Client: The target is bacterial HPr family phosphocarrier protein: MNRLFKNVVIINDLGLHARAAAMVSKIVQNAAAGVWMMKDGERIDAASVLDILTLAGSKGSKIRIEIEDPSDSDILDELASLIENGFGE

The starting nanobody, numbered sequentially, is: QVQLQESGGGLVQAGGSLRLSCAASGRTFSISSMGWFRQAPGTEREFVAAINRVFSNAYYADSVKGRFTISIDKAKNTVYLQMNSLKPEDTAVYYCAASDPSGKRKAKEYWGQGTQVTVSS

Co-folded model of the target and the binder:
């Protein structure tokens, strides 16, 4: 059960705004290798708050989260859960 | 190493316009995004606008949507913030930021020294 990606949908009204981006970046800082997010074919480094914001992820946006190293599967799950729970909003 | 140099700040009357510039120099080839934050006295630094260098997607804080426009000259690694319909609430030090993701778990972020924008009524 080694997943290198998960697909999630933004559910909170504010979407991937500054606080949400900061929460993502903070989790990614614990990763062993690269973590990426993709929306509409545009792929960004999830360690970067600025890059996350430029995805412009609004409510209903389909986001793919990718990890490079299988040892980061807990990071992948934590990020997916954060987004699926609407960043606690 | 990346250095960011802001320009274009100043004093302007409410309803007026101002254009900020931020030139990135140094090892700029891996910069993925640039943007603007601002900080008024006694407040936390807040996000204003960002633009992705590769995709040219722009994103704005709700408080500036429709009034501010971010743009980038990719060849010069220079980001601009056109600020229209300025309000006293826009008074702040405006900081340029740039992101170098490097493909690692920690992105490197660079910050300018800030430029003061003062909007008088």

Consultant: All structures and binding changes discussed here are computed predictions, not laboratory measurements.

Client: Is the mutant with S32V, N57F and E109I an upgrade or a downgrade?

Consultant: A large predicted downgrade. In the starting design, our template, Ser32 hydrogen-bonds to target Asp51, Asn57 hydrogen-bonds to target Glu42, and Glu109 grazes target Val49. The hydrophobic replacements cannot make those bonds, which may matter, but no reliable complex emerges and no single mutation can be blamed.

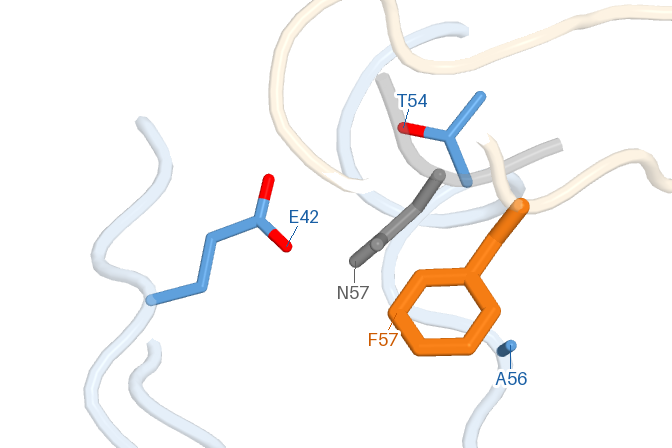
N57F near target Glu42, Thr54 and Ala56, with the old side chain gray, the new one orange and target residues blue. Throughout, dashed lines are the polar contacts of just the one model drawn; the discussion ignores those that don't recur across predictions.

Client: Does S32Y bind worse than the template?

Consultant: Yes, far worse in the prediction. Tyr32 lies against target Ile44 and Asp51 but loses serine's hydrogen bond. Binder Ser99 gains a bond to Asp51, while Asn52 and Asn57 lose theirs to target Thr54 and Glu42. The bulky ring probably shifts the neighboring loops.

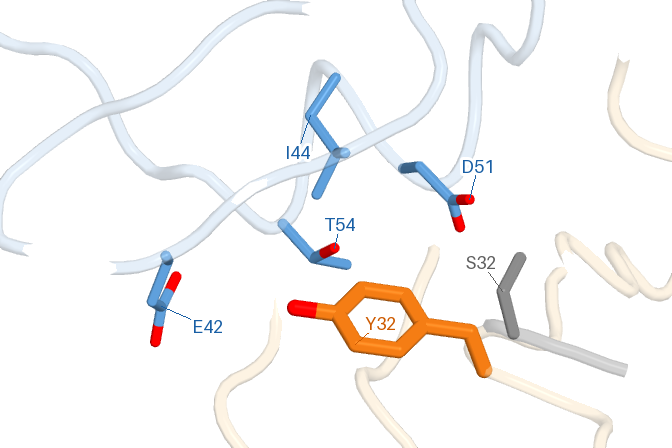
S32Y with target Glu42, Ile44, Asp51 and Thr54.

Client: Does M34P compromise recognition of the target?

Consultant: Yes, predicted recognition suffers severely. Either residue only brushes target Leu50, though binder Ser99 stops packing against that leucine. Contacts explain little here; proline may distort the backbone supporting CDR1.

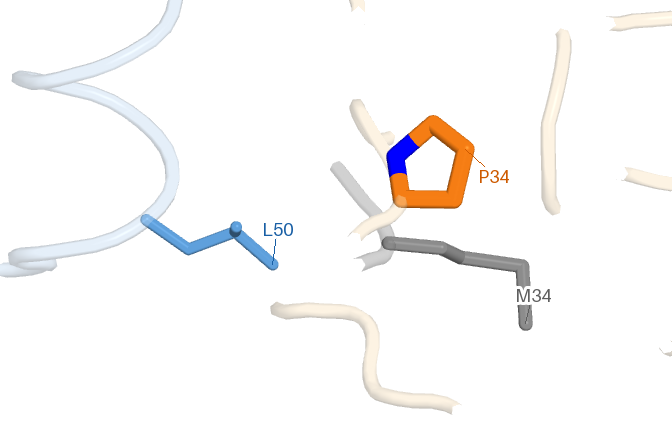
M34P beside target Leu50.

Client: Would you estimate that Y59D improves, impairs or maintains binding?

Consultant: It likely impairs binding. Tyr59 in CDR2 covers target Leu53 and Ala56, whereas aspartate reaches only Ala56. A short, charged side chain seems a poor partner for this nonpolar patch.

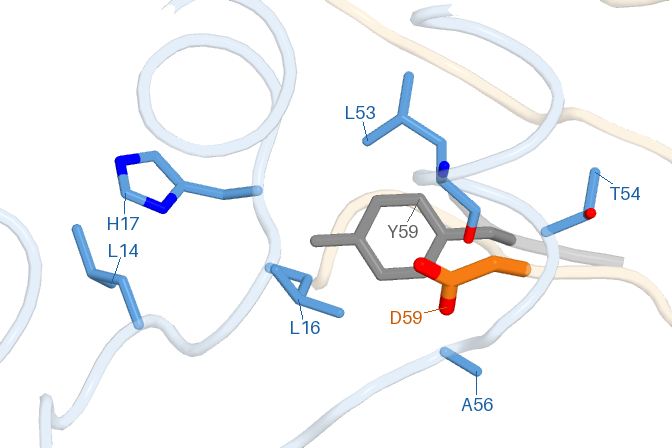
Y59D near target Leu53 and Ala56.

Client: Is S99G a step up or down?

Consultant: A predicted step down. Ser99 in CDR3 hydrogen-bonds to target Ser48 and rests against Leu50. Glycine gives up the bond and most of that packing, and may also loosen the loop.

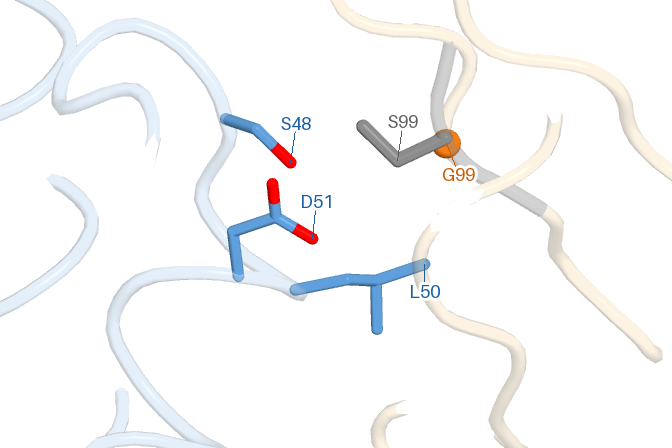
S99G with target Ser48, Leu50 and Asp51.

Client: Is the binder worse after S33N, G35A and F55Y?

Consultant: Yes, it is predicted to be much worse, with no dependable binding arrangement. In the template, Ser33 hydrogen-bonds to target Asp51 and sits against Leu50, Gly35 skims Leu50, and Phe55 lies on target Glu42 and Arg43. Crowding around Leu50 is plausible, but the mutations cannot be separated.

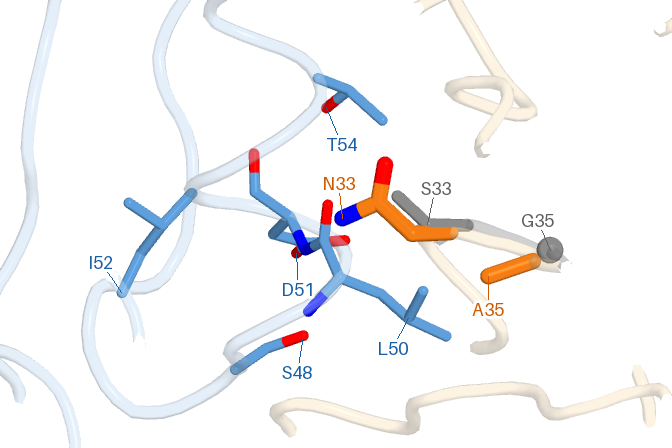
S33N and G35A, overlaid on the template's pose, near target Leu50 and Asp51.

Client: Do Y59F, S99G and G103S together compromise recognition?

Consultant: Yes, heavily, by prediction, and the binder finds no convincing placement. S99G already hurts alone. Phe59 keeps the ring that meets target Leu53, and Gly103 has no lasting target contact, so the contacts don't explain the further drop.

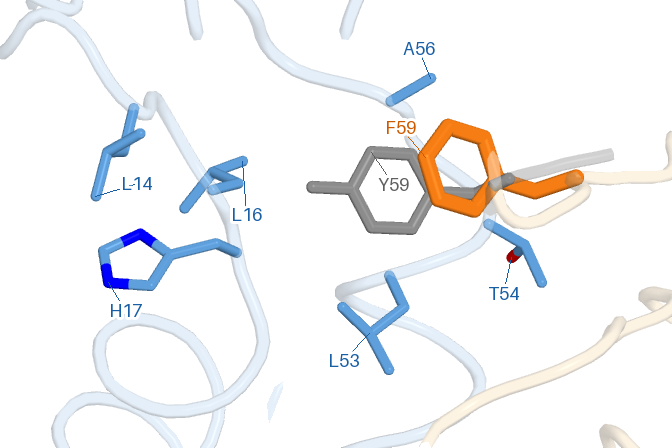
Y59F near target Leu53 and Ala56.

Client: What is your estimate for R105K?

Consultant: It likely maintains binding. Arg105 in CDR3 hydrogen-bonds to the backbone of target Ala31 and lies against Ala31 and Ala32. Lysine only grazes target Val28, Gln29 and Ala31, so arginine's grip appears dispensable. The template keeps Arg105.

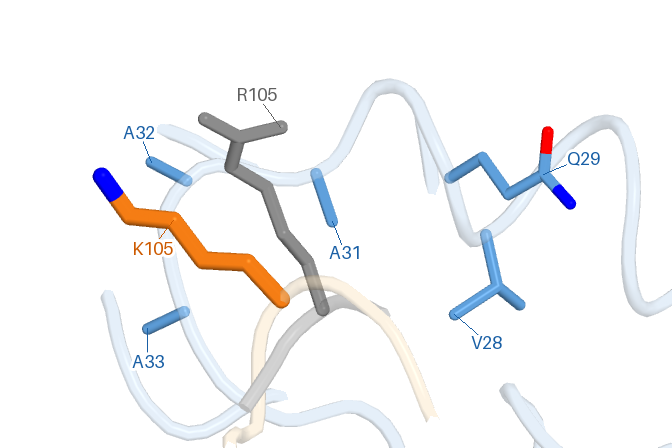
R105K with target Val28, Gln29, Ala31, Ala32 and Ala33.

Client: Upgrade or downgrade for G35V, A50S and K104W?

Consultant: A steep predicted downgrade, without a trustworthy complex. Binder Gly35 and Ala50 lightly touch target Leu50, and Lys104 lightly touches target Ala47. Every replacement is larger, so lack of room is a possible cause, though I cannot say where.

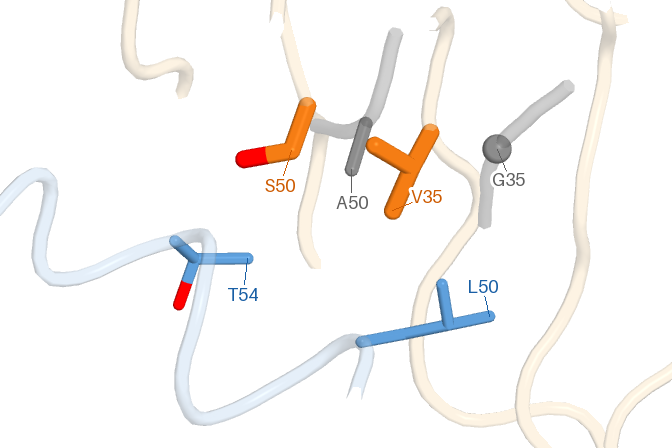
A50S and G35V near target Leu50 and Thr54.

Client: Does N57S make a worse binder than the template?

Consultant: No, it is predicted to bind better. Serine hydrogen-bonds to target Glu42, as asparagine does, so the contacts don't explain the gain. A compact hydroxyl may reach the carboxylate more comfortably. This mutant becomes the template.

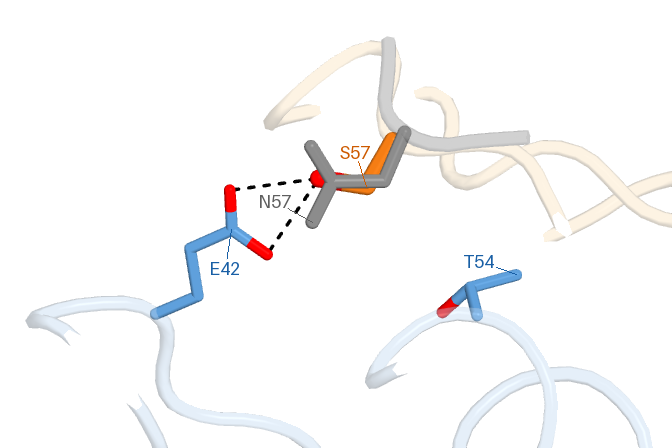
N57S with target Glu42 and Thr54.

Client: Do S32N, F55V and P101Y compromise recognition?

Consultant: Yes, the predicted loss is large. Asn32 keeps the bond to target Asp51. Tyr101, replacing a proline against target Asp45 and Ser48, reaches Trp36 and hydrogen-bonds to Asp51 and the Asp45 backbone. However, Val55 scarcely meets target Glu42, and binder Ser57 and Ser99 trade their bonds to Glu42 and Ser48 for other partners. The new contacts apparently don't repay the rearrangement.

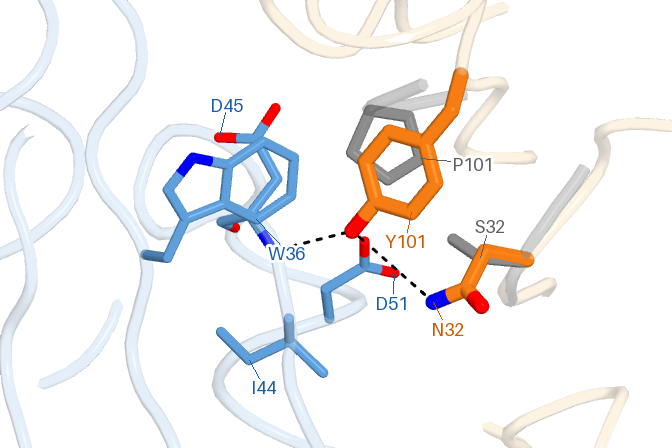
P101Y and S32N, with the old binder overlaid on the new pose, near target Trp36, Ile44, Asp45 and Asp51.

Client: Would S32Y, A50V and A107F improve, impair or maintain binding?

Consultant: They likely impair it greatly. Val50 presses more closely on target Leu50 and Thr54, and Phe107 keeps alanine's contacts with target Ala47 and Ser48. But Tyr32 again forfeits the Asp51 bond, while binder Asn52 and Ser57 lose their original bonds. This resembles S32Y alone, which could account for the outcome.

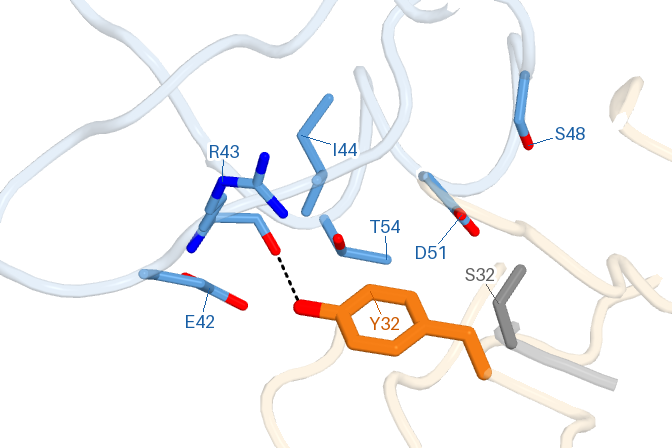
S32Y near target Glu42, Ile44, Asp51 and Thr54.

Client: Is F55L an upgrade or a downgrade?

Consultant: A major predicted downgrade. Leucine still lies against target Glu42, but binder Ser57 switches its hydrogen bond from Glu42 to the backbone of target Thr54. The same switch appears in the mutant containing F55V, suggesting that a flat ring helps position CDR2.

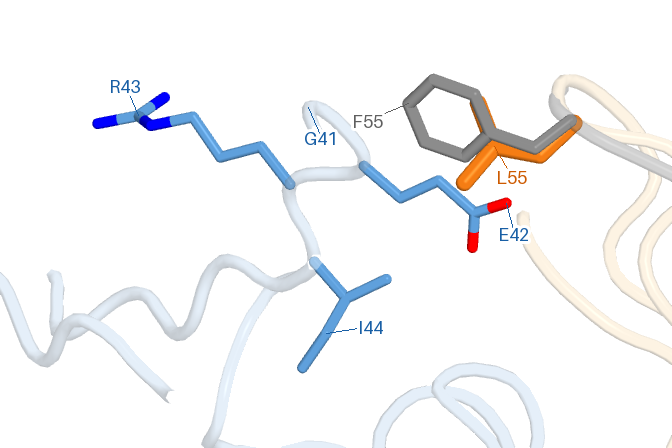
F55L with target Gly41, Glu42, Arg43 and Ile44.

Client: Is binding worse with F55Y, P101R and E109D?

Consultant: No, predicted binding is far better. Tyr55 keeps the ring against target Glu42 and adds a hydrogen bond to the Arg43 backbone. Arg101 lies on target Trp36 and forms salt bridges with Asp45 and Glu68, which proline cannot do. Asp109, where glutamate had no stable contact, hydrogen-bonds to target Ser48 and the Val49 backbone. Binder Lys106 also gains bonds to the backbone of target Gln29 and Ala31. Charge complementarity probably helps, but the credit belongs to the set, which enters the template.

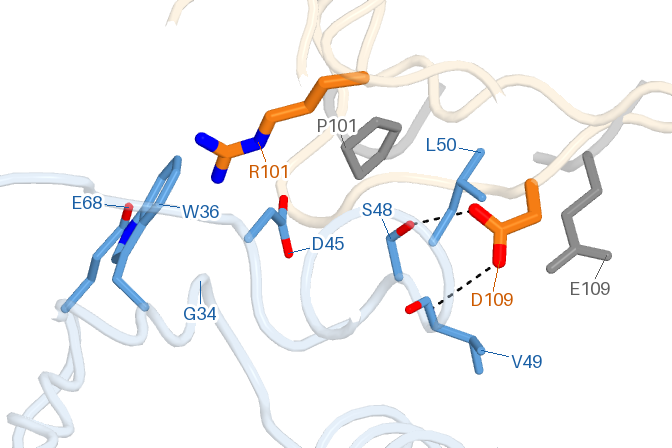
P101R and E109D near target Trp36, Asp45, Ser48, Val49 and Glu68.

Client: Does V54Y compromise recognition?

Consultant: No, predicted recognition is essentially unaffected. Neither side chain engages the target consistently, so the extra bulk seems to have room but no partner. The template keeps Val54.

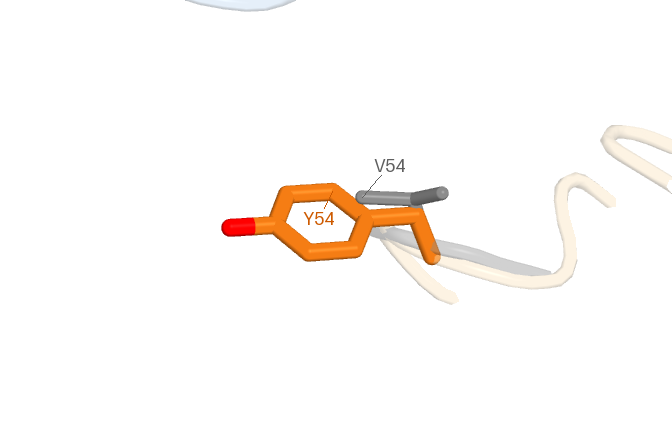
V54Y, with no target residue close enough to draw.

Client: How do you estimate R105Q, K106P and D109E affect binding?

Consultant: They likely maintain it. Gln105 leaves target Ala33, Pro106 loses lysine's bonds to the backbone of target Val28, Gln29 and Ala31, and Glu109 gives up those to Ser48 and Val49. Binder Arg101 also loses its bridge to target Glu68. These contacts thus appear dispensable, hinting that Tyr55 or Arg101's remaining contacts underlie the earlier gain. The template is unchanged.

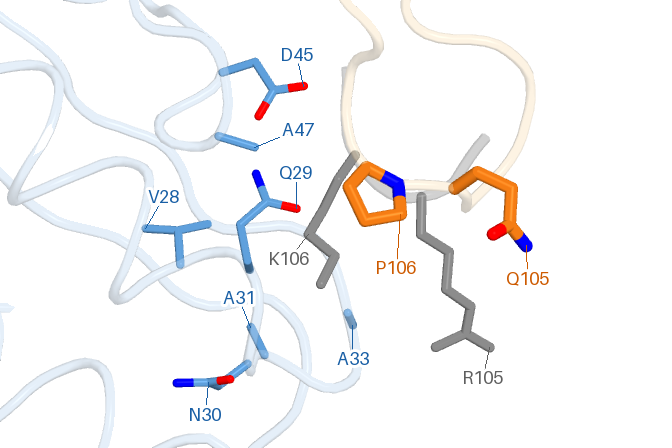
K106P and R105Q near target Val28, Gln29, Ala31, Ala33 and Ala47.

Client: Does S57Y count as an upgrade or a downgrade?

Consultant: A predicted downgrade. Serine's hydrogen bond to target Glu42 disappears, and tyrosine merely brushes target Thr54. Its hydroxyl probably sits too far out to take over the bond.

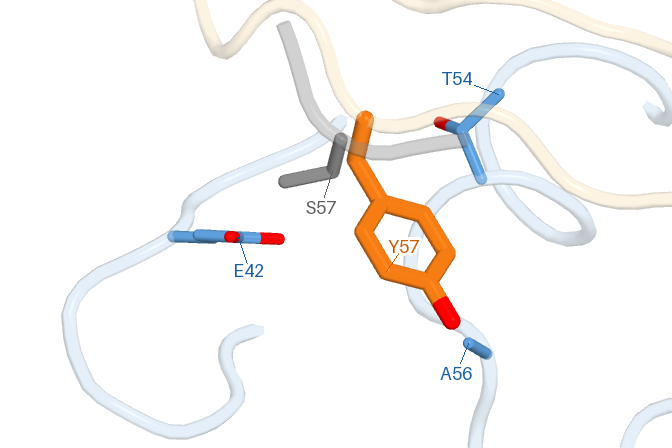
S57Y with target Glu42, Thr54 and Ala56.

Client: Does the mutant with M34L, Y59L and K106R bind worse than the template?

Consultant: Yes, according to the prediction. Leu34 still grazes target Leu50, and Leu59 still meets target Leu53 and Ala56. Arg106 keeps only the Ala31 bond among lysine's backbone partners. Since the Pro106 mutant tolerates losing them all, the contacts offer no clear cause; poorer fit at 34 or 59 is possible.

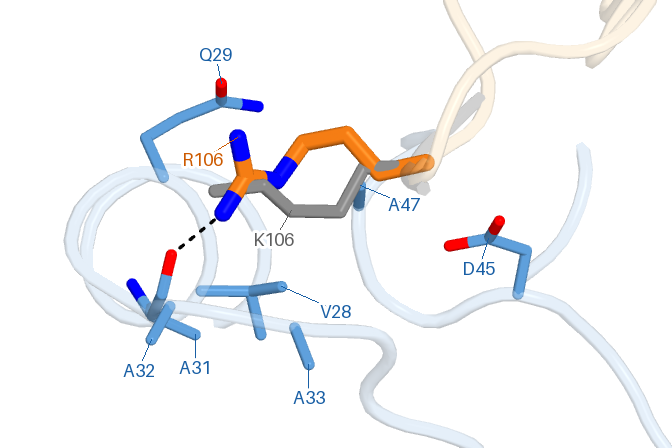
K106R near target Val28, Gln29, Ala31 and Ala47.

Client: Which design is best overall?

Consultant: The template carrying F55Y, N57S, P101R and E109D, which has a confidently modelled interface and is predicted to bind far better than the start: QVQLQESGGGLVQAGGSLRLSCAASGRTFSISSMGWFRQAPGTEREFVAAINRVYSSAYYADSVKGRFTISIDKAKNTVYLQMNSLKPEDTAVYYCAASDRSGKRKAKDYWGQGTQVTVSS

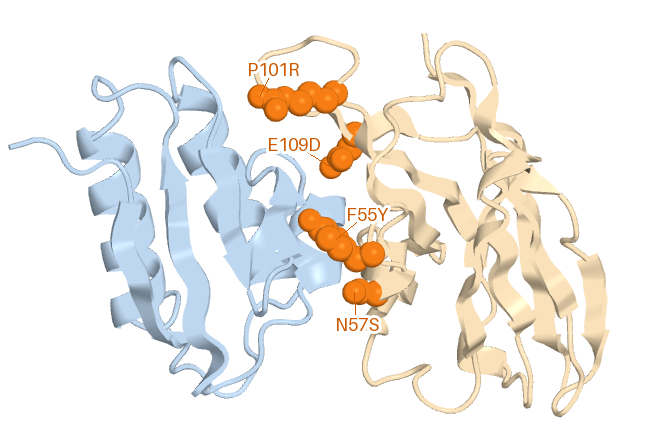
The final complex, target pale blue and binder pale orange, with side chains that differ from the start as orange spheres.

Client: What does this target want from a binder?

Consultant: The predictions favor small polar side chains at the center: binder Ser32 and Ser33 for target Asp51, Ser99 for Ser48, and Ser57 for Glu42, with Asn52 bonding to Thr54. Aromatic residues surround them. Framework Phe37 and Phe47 cover target Leu50 and Leu53, Tyr59 covers Leu53 and Ala56, and Tyr55 lies on Glu42 while reaching the Arg43 backbone. Arg101 complements target Trp36 and acidic Asp45, although its contribution is never isolated. Binder positions 54, 105, 106 and 109 look more forgiving.

The predictions argue against tyrosine at 32 or 57, proline at 34, aspartate at 59, glycine at 99 and losing the ring at 55. Enlarging Gly35 is also suspect, though it is only tested alongside other mutations. Extra contacts are unlikely to help if they displace the central hydrogen bonds.